# An antibody Fv against a DUF5615 family PIN-like protein

The surface covered by this antibody lay mostly near the C-terminus of a DUF5615 family PIN-like protein from Halobacteria. It comprised short helices, a strand and their connecting loops, with acidic side chains set among aromatic and aliphatic ones. All structures were computed, and every binding outcome is a prediction with no measured affinity behind it.

Target sequence, possibly one domain of the protein: MARVQFLADEHIPGPFLTAVDSLGYEVLRVKDEFSEGTADRRLLEFGRETGRVVLTCDTRFTIVDNDIVTDHGGVIYADQAFLQTNPEDAANGIDRIATTMPADEIIENEFYLSDWV

Starting Fv: VH: QVQLQQPGAELVKPGASVKLSCKASGYTYESDQMHWVKQRPGRGLEWIGRILPFSGRTAYNEKFKSKATLTVDKPSSTAYMALSSLTSADSAVYYCARLGLSPKDLSLYWGQGTTLTVSS VL: QAVVTQESALTTSPGETVTLTCRSSTGAVGESYFPNWVQEKPDHLFTGLIGGISNRSPGVPARFSGSLIGDKAALTITGGQTEDEAIYFCALSRGRHMVFGGGTKLTVL

Modelled complex:
Amino acid sequence: MARVQFLADEHIPGPFLTAVDSLGYEVLRVKDEFSEGTADRRLLEFGRETGRVVLTCDTRFTIVDNDIVTDHGGVIYADQAFLQTNPEDAANGIDRIATTMPADEIIENEFYLSDWV
Amino acid sequence: QVQLQQPGAELVKPGASVKLSCKASGYTYESDQMHWVKQRPGRGLEWIGRILPFSGRTAYNEKFKSKATLTVDKPSSTAYMALSSLTSADSAVYYCARLGLSPKDLSLYWGQGTTLTVSS
Amino acid sequence: QAVVTQESALTTSPGETVTLTCRSSTGAVGESYFPNWVQEKPDHLFTGLIGGISNRSPGVPARFSGSLIGDKAALTITGGQTEDEAIYFCALSRGRHMVFGGGTKLTVL
């Protein structure tokens, strides 16, 4: 049973999230929890506070207010086009991260899904 | 594979600062982590901290947070560790070590180390 | 404040199998800690051997293998050789931090 939980940015495609869910991972969607236009800093803070790793297509997501955001609950960067065209392969990449790394090692770290596909 | 190049030695005076470099070449993954490690003569290894090369995000061993500052220059693929207010206790060999984080390669790759001597 | 514990010294002979272990005071390897095994040979030559529980690094001889024994990381050298005489460090990562064990000095007689 997977223990890693995710927070999906509003730009993450639904078919990919369905594939991740079918592998047994809990995913909260930003659109279900926050108003439209919520700042990335608040999403990073919520992920950290709730123990959820952020899934995003924005490779600049953790670079907010100029420099360095040192506190987050973990981030996985993905290419949106790949998620749209290869949702099952992308979800298998999530599963490889989560089964290779302990949940506590994924938390507060940054991964690039392309390295794991 | 990644290869890490470090200067072999640095000689500095007490009270000064130094900036140690670690140049990466060869294939790297964006999920990789760059770690810095201290080894004193006849002693084990102390983890100083790590930097995520893409975002520049750092984490430090509490013991070193007021001593070391980690940065990265992405265009040159070079990581740096600045050590401040040097004393003889800072004399050691300092390694950079890159943790591979991909399904094909989970290895720690090591530089050859820089011998730092702090002497008046 | 995790403490990473390894055997301080082990002795083996050529052709024999030896197992080194590594544990954390604050959690299980595999569930909480991501392990790495590292070999130090003379003149400060460090080589990564095993990443994660069992992923052998490129170029590392097949006699080196990694596993879990209960909550510990284990490094097994099957059919050890004289050139395997070295100090072996375990590094355990959790979250943003890494901790090294004290190292195991392996003597091959």
């Amino acid at each position: 049973m997977a223990r890693v939980q995710f927070l999906a940015d509003e730009h993450i495609p639904g078919p990919f999230l369905t594939a991740v869910d079918s592998l047994g991972y809990e995913v909260l969607r930003v659109k279900d929890e926050f108003s439209e236009g919520t700042a990335d800093r608040r999403l990073l803070e919520f992920g950290r506070e709730t123990g959820r790793v952020v899934l995003t297509c924005d490779t600049r997501f953790t670079i907010v207010d100029n420099d360095i955001v040192t506190d987050h609950g973990g981030v996985i960067y993905a290419d949106q086009a790949f998620l749209q065209t290869n949702p099952e392969d992308a979800a298998n990449g999530i599963d490889r991260i989560a089964t290779t790394m302990p949940a506590d090692e994924i938390i507060e770290n940054e991964f690039y899904l392309s390295d794991w596909v | 594979q990644v290869q890490l190049q470090q200067p072999g030695a640095e000689l500095v005076k007490p009270g000064a600062s130094v900036k140690l470099s670690c140049k990466a070449s060869g294939y790297t993954y964006e999920s990789d982590q760059m770690h810095w490690v201290k080894q004193r003569p006849g002693r084990g290894l102390e983890w100083i901290g790590r930097i995520l090369p893409f975002s520049g995000r750092t984490a430090y061993n509490e013991k070193f947070k007021s001593k070391a500052t980690l940065t990265v220059d992405k265009p040159s693929s070079t990581a740096y560790m600045a050590l401040s207010s040097l004393t003889s206790a800072d004399s050691a060999v300092y390694y950079c070590a890159r943790l591979g984080l991909s399904p094909k390669d989970l290895s720690l790759y090591w530089g050859q180390g820089t011998t730092l001597t702090v002497s008046s | 404040q995790a403490v990473v514990t390894q055997e301080s010294a082990l002795t083996t002979s050529p052709g024999e199998t030896v197992t080194l272990t590594c544990r954390s005071s604050t959690g299980a390897v595999g569930e909480s800690y991501f392990p790495n095994w590292v070999q130090e040979k003379p003149d400060h030559l460090f080589t990564g051997l095993i990443g994660g529980i069992s992923n052998r690094s490129p170029g590392v001889p097949a006699r080196f293998s990694g596993s879990l024994i209960g909550d510990k990381a284990a490094l097994t050298i099957t059919g050890g050789q004289t050139e395997d005489e070295a100090i072996y460090f375990c590094a355990l990562s959790r979250g943003r931090h890494m901790v090294f064990g004290g190292g195991t000095k392996l003597t091959v007689l």

Residues are numbered sequentially along each chain, not by an antibody convention. Each variant was made from the template, the best design up to that point, and compared with it. Because mutations came in pairs, their individual effects remain inferences.

## The target's strand and neighbouring helices

The first variant combined heavy-chain S31T and R57Y. Ser31 had rested against target Phe111 and hydrogen-bonded to Asp115 and the Tyr112 backbone. Arg57 had formed a salt bridge with target Glu110 and contacted Thr62, Ile68, Val69 and His72. The variant came out far behind in the prediction. Thr31 touched target Phe111 and Tyr112 but lacked the serine's hydrogen bonds, while Tyr57 lay against Val69, Asp71 and His72 without a salt bridge. Threonine's extra methyl group may have disturbed a close polar fit.

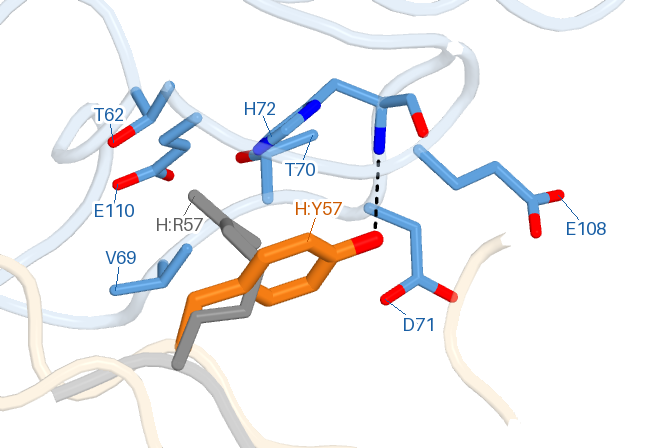
Heavy-chain R57Y near target Thr62, Val69, His72 and Glu110, with the old side chain in gray, the new one in orange and target residues in blue. Throughout, dashed lines are the polar contacts of just the one model drawn; only those that persist from model to model count as bonds in the text.

Light-chain G30I and F34L were tried next. Gly30 had only grazed target Pro102, whereas Phe34 had covered Met101, Pro102 and Glu105. Predicted binding fell far behind the template's, and the complex could not be modelled with confidence. Leucine may have been a poor substitute for a flat ring, or isoleucine may have strained the loop.

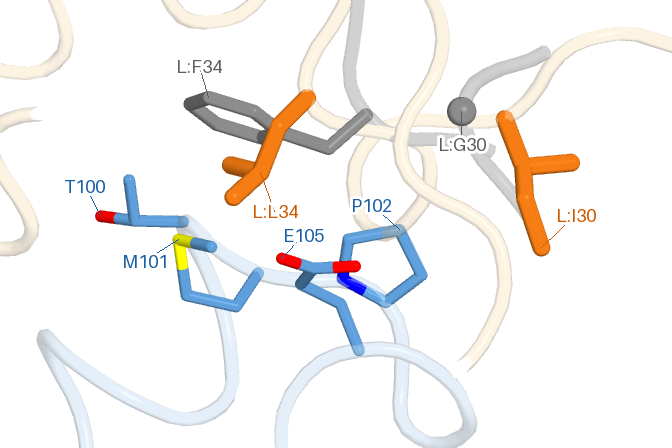
Light-chain F34L and G30I, overlaid on the template's pose, beside target Met101, Pro102 and Glu105.

Heavy-chain L106F was paired with light-chain S93F. Leu106 had leaned on target Thr100, and Ser93 had brushed Glu105. This pair also finished far behind in the prediction, with no reliable placement on the target. The added rings could have crowded the interface, though there were no contacts to confirm it.

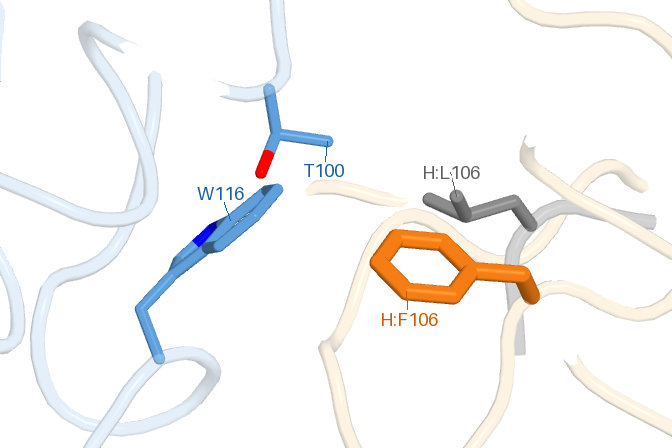
Heavy-chain L106F with target Thr100 and Trp116.

Light-chain S32I and R94N both changed residues near target Asp104. Ser32 had lightly touched it and Pro102, while Arg94 had lain against it in a salt bridge and offered a backbone hydrogen bond to Glu105. The prediction put the variant far behind and left its binding geometry uncertain. Asparagine, shorter and neutral, could not have preserved the ion pair, which was one plausible cause.

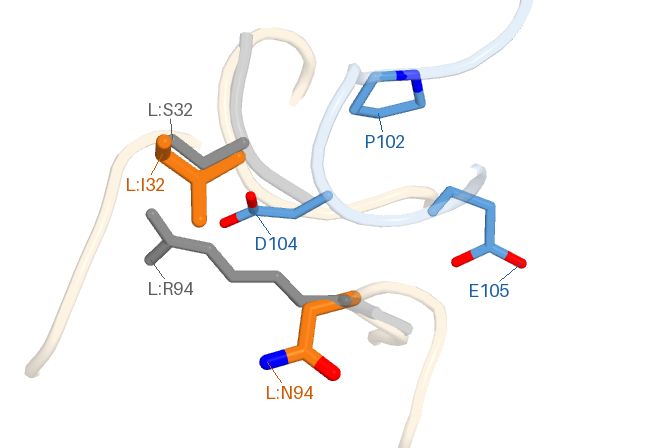
Light-chain R94N and S32I near target Pro102, Asp104 and Glu105.

## CDR-H3 and the target's C-terminal helix

Heavy-chain G100V and P103K followed. Gly100 had made no consistent contact with the target, and Pro103 had sat against its Arg96 and Trp116. The variant came out ahead in the prediction and became the template. Lys103 kept those contacts and added a backbone-to-backbone hydrogen bond with target Asp115, while heavy-chain Leu101 and Leu106 now packed against Trp116. Unlike proline, lysine has a backbone NH to donate, which may have outweighed repulsion from target Arg96. Val100 made no steady contact, so any contribution was probably through loop shape.

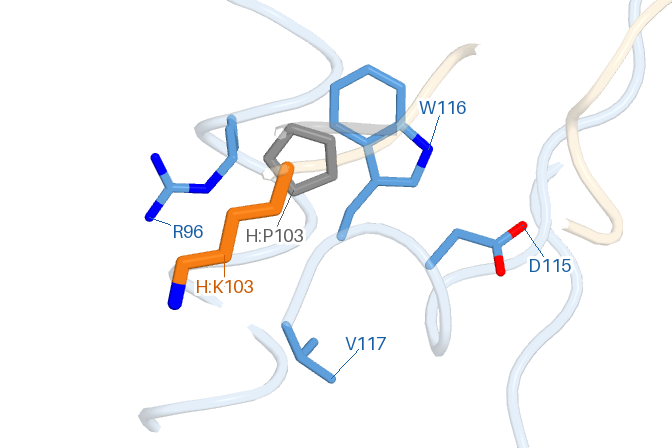
Heavy-chain P103K among target Arg96, Asp115, Trp116 and Val117.

Heavy-chain S31Y and L101N replaced the serine bonded to target Tyr112 and Asp115, and a leucine that had touched Met101 and Trp116. The result trailed far behind in the prediction, without a trustworthy model of the complex. Tyrosine was probably too large for the serine's niche, and asparagine would have put a polar amide against a nonpolar patch.

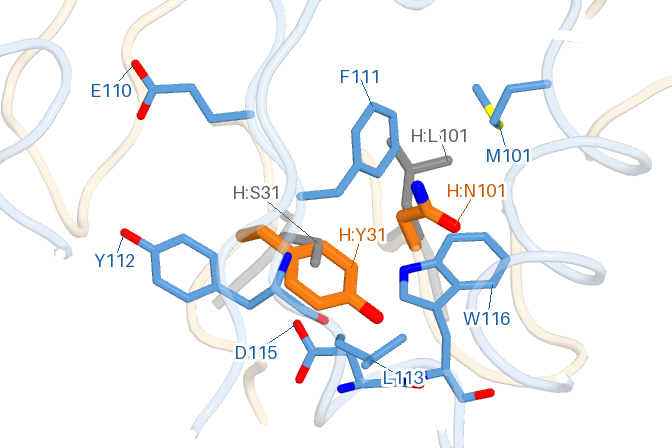
Heavy-chain S31Y and L101N, overlaid on the template's pose, with target Met101, Tyr112, Asp115 and Trp116.

Heavy-chain S102E came with light-chain G95A. Ser102 had abutted target Asp115, and the Gly95 backbone had hydrogen-bonded to Asp104 and Asn109. In the prediction, this variant came out behind. Glu102 still touched Asp115, and Ala95 kept the glycine's bonds and added one to Glu105, although light-chain Phe34 lost contact with that target residue. Placing a carboxylate beside Asp115 may have been the cost.

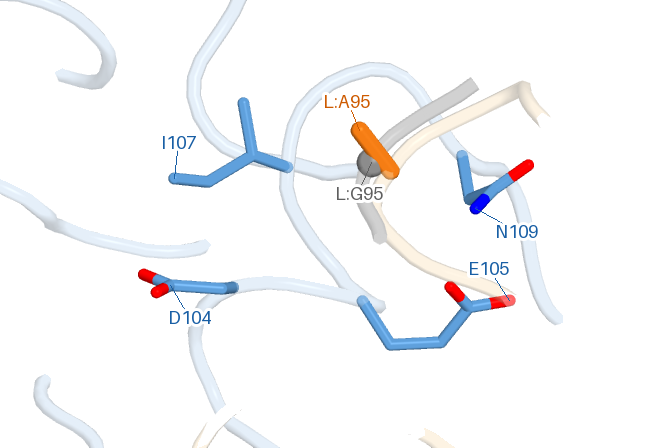
Light-chain G95A beside target Asp104, Glu105 and Asn109.

Heavy-chain K103P restored the original proline, alongside light-chain F34G. Lys103 had contacted target Arg96, Trp116 and the Asp115 backbone, and Phe34 had spanned Met101, Pro102 and Glu105. The pair fell behind in the prediction. Pro103 touched Arg96, Asp115 and Trp116 but made no backbone bond, and Gly34 scarcely reached the target. Neighbouring CDR-H3 residues also lost packing, so both mutations could have loosened the fit.

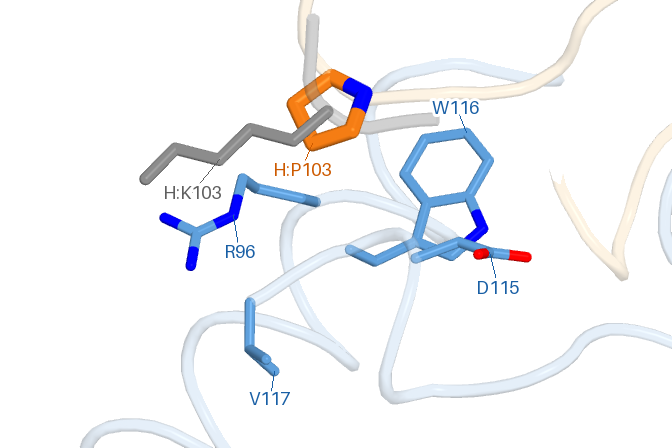
Heavy-chain K103P with target Arg96, Asp115 and Trp116.

## CDR-L3 and the acidic helix

Light-chain S93R and G95A altered a serine at the fringe of target Glu105 and the glycine bonded to Asp104 and Asn109. The prediction placed this variant far behind. Arg93 gained a salt bridge with Glu105, but light-chain Arg94 lost its own with Asp104, and Ala95 no longer bonded to Asn109. Light-chain Arg96 also came near the like charge of target Arg48. The new ion pair apparently came at the price of the loop's existing fit.

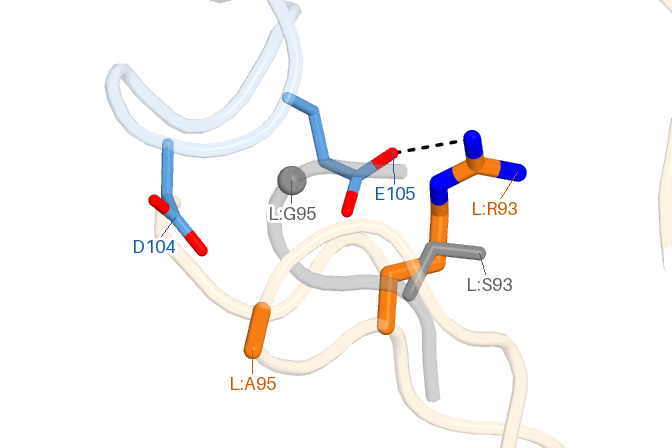
Light-chain G95A and S93R near target Asp104 and Glu105, with the template overlaid on the variant's pose.

Heavy-chain E30N was combined with light-chain G95Q. Glu30 had touched target Tyr112 and bonded through its backbone to the like-charged Asp115, while Gly95 had engaged Asp104 and Asn109. The variant came out about level in the prediction, and the template stayed. Asn30 kept the contacts without the repulsion. Gln95 retained the Asp104 bond and exchanged Asn109 for Glu105. Both positions hydrogen-bonded through their backbones, which may explain the tolerance, although opposing effects could have cancelled.

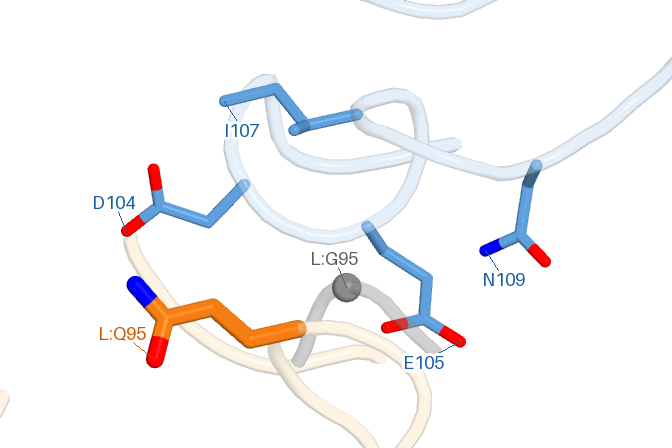
Light-chain G95Q with target Asp104, Glu105 and Asn109.

## CDR-H2 and the surface around target Glu110

Heavy-chain F54H and R57P changed a ring resting on target Tyr112 and an arginine bonded to Thr62 and Glu110. This variant moved ahead in the prediction and was carried forward as the template. His54 stayed on Tyr112, while Pro57 only skimmed Ile68, Thr70 and Glu110. The contacts did not explain the gain. Proline may have stiffened the loop, and the Glu110 salt bridge was evidently dispensable in this combination.

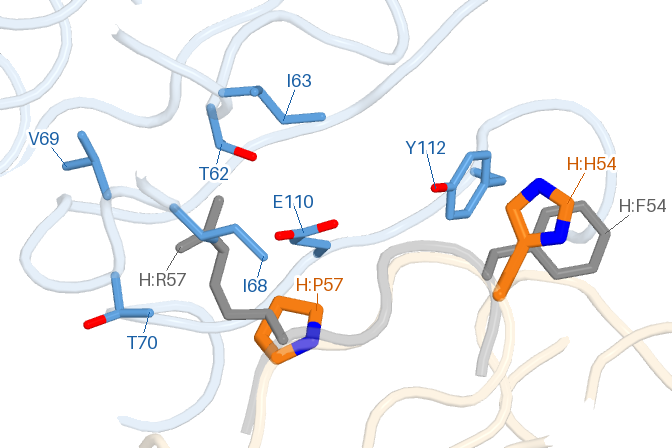
Heavy-chain R57P and F54H near target Thr62, Ile68, Glu110 and Tyr112.

Heavy-chain R50S accompanied light-chain Y33F. Arg50 had hydrogen-bonded to target Asn109 and the Glu108 backbone, whereas Tyr33 had made only glancing contact with Pro102. Far behind in the prediction, the variant yielded no dependable complex. Serine was probably too short to replace the arginine's bonds, though the missing tyrosine hydroxyl could also have mattered.

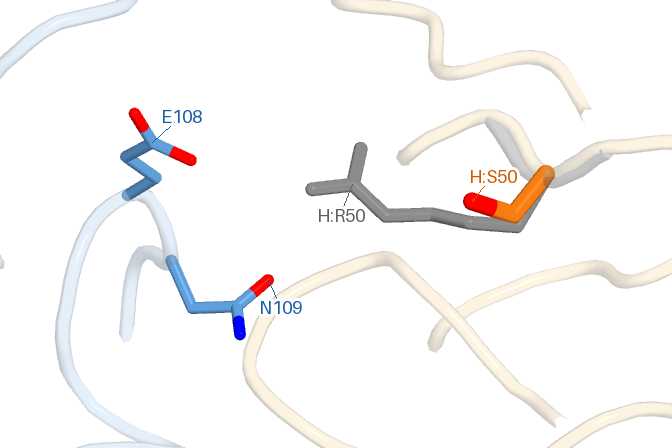
Heavy-chain R50S, overlaid on the template's pose, with target Glu108 and Asn109.

## Packing around the target's methionine and aromatic rings

Heavy-chain L106I was joined by light-chain F34W. Leu106 had contacted target Thr100 and Trp116, and Phe34 had lain over Met101, Pro102 and Glu105. The prediction put this pair ahead, making it the new template. Both replacements kept those contacts, and Trp34 added a hydrogen bond to the target's Thr100 backbone. An indole offers a broad face and an NH donor, which may have compensated for contacts lost by heavy-chain Leu101 and light-chain Ser32.

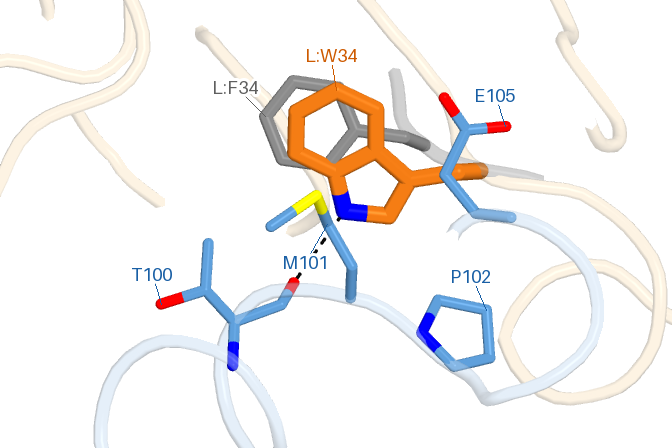
Light-chain F34W against target Thr100, Met101, Pro102 and Glu105.

Heavy-chain S31N and L101F revisited the serine bonded to target Tyr112 and Asp115, and the leucine now lying against Phe111 and Trp116. The variant ended far behind in the prediction, with its position on the target unresolved. Both replacements were larger and may have overfilled adjoining spaces.

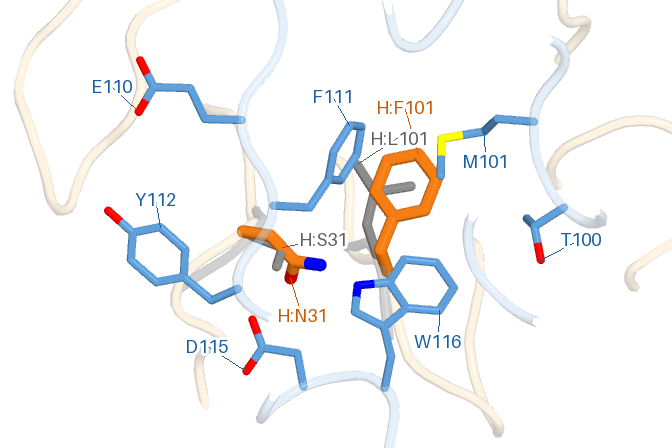
Heavy-chain S31N and L101F, overlaid on the template's pose, with target Phe111, Tyr112, Asp115 and Trp116.

Heavy-chain H54W and P57F replaced residues that had packed against target Tyr112 and Ile68, respectively. They came out far behind in the prediction. Phe57 contacted Ile68 and Glu110, but Trp54 hardly met Tyr112. The larger rings may have displaced CDR-H2, and any stiffening by proline would have been lost.

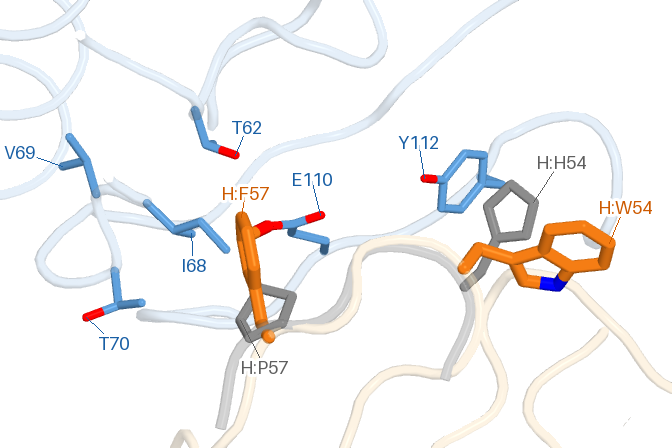
Heavy-chain P57F and H54W near target Ile68, Glu110 and Tyr112.

## What this surface favors

The best design carried heavy-chain F54H, R57P, G100V, P103K and L106I, with light-chain F34W. It came out far ahead of the starting Fv in the prediction, with a confidently modelled interface.

Final Fv: VH: QVQLQQPGAELVKPGASVKLSCKASGYTYESDQMHWVKQRPGRGLEWIGRILPHSGPTAYNEKFKSKATLTVDKPSSTAYMALSSLTSADSAVYYCARLVLSKKDISLYWGQGTTLTVSS VL: QAVVTQESALTTSPGETVTLTCRSSTGAVGESYWPNWVQEKPDHLFTGLIGGISNRSPGVPARFSGSLIGDKAALTITGGQTEDEAIYFCALSRGRHMVFGGGTKLTVL

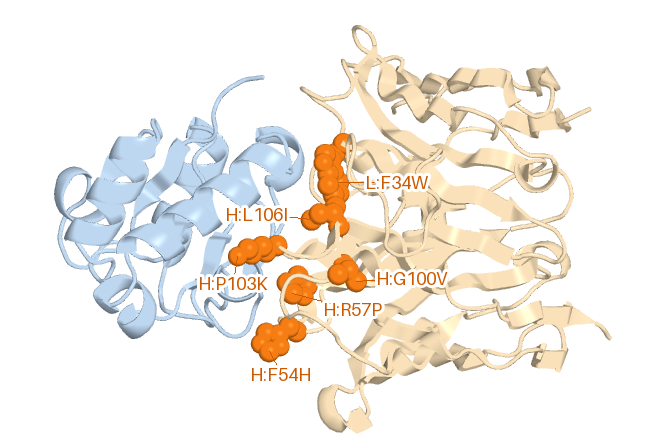
The final complex, with the target in pale blue, the binder in pale orange and the side chains that differ from the start as orange spheres.

The predictions favored a small hydroxyl side chain at heavy-chain 31, bonded to target Tyr112 and Asp115. Around target Trp116 they favored aliphatic residues at heavy-chain 101 and 106, with a hydrogen-bonding backbone at 103. Over target Met101 and Pro102, they preferred an aromatic residue at light-chain 34, with tryptophan in the best design. Heavy-chain Arg50 and light-chain Arg94 appeared worth keeping for target Asn109 and Asp104, while histidine and proline together suited heavy-chain 54 and 57.

The predictions disfavored variants that enlarged heavy-chain Ser31 or light-chain Ser93, put bulkier rings into CDR-H2 or CDR-H3, or placed an acid at heavy-chain 102. Since no mutation was tested alone, these preferences are firmest for the combinations tried.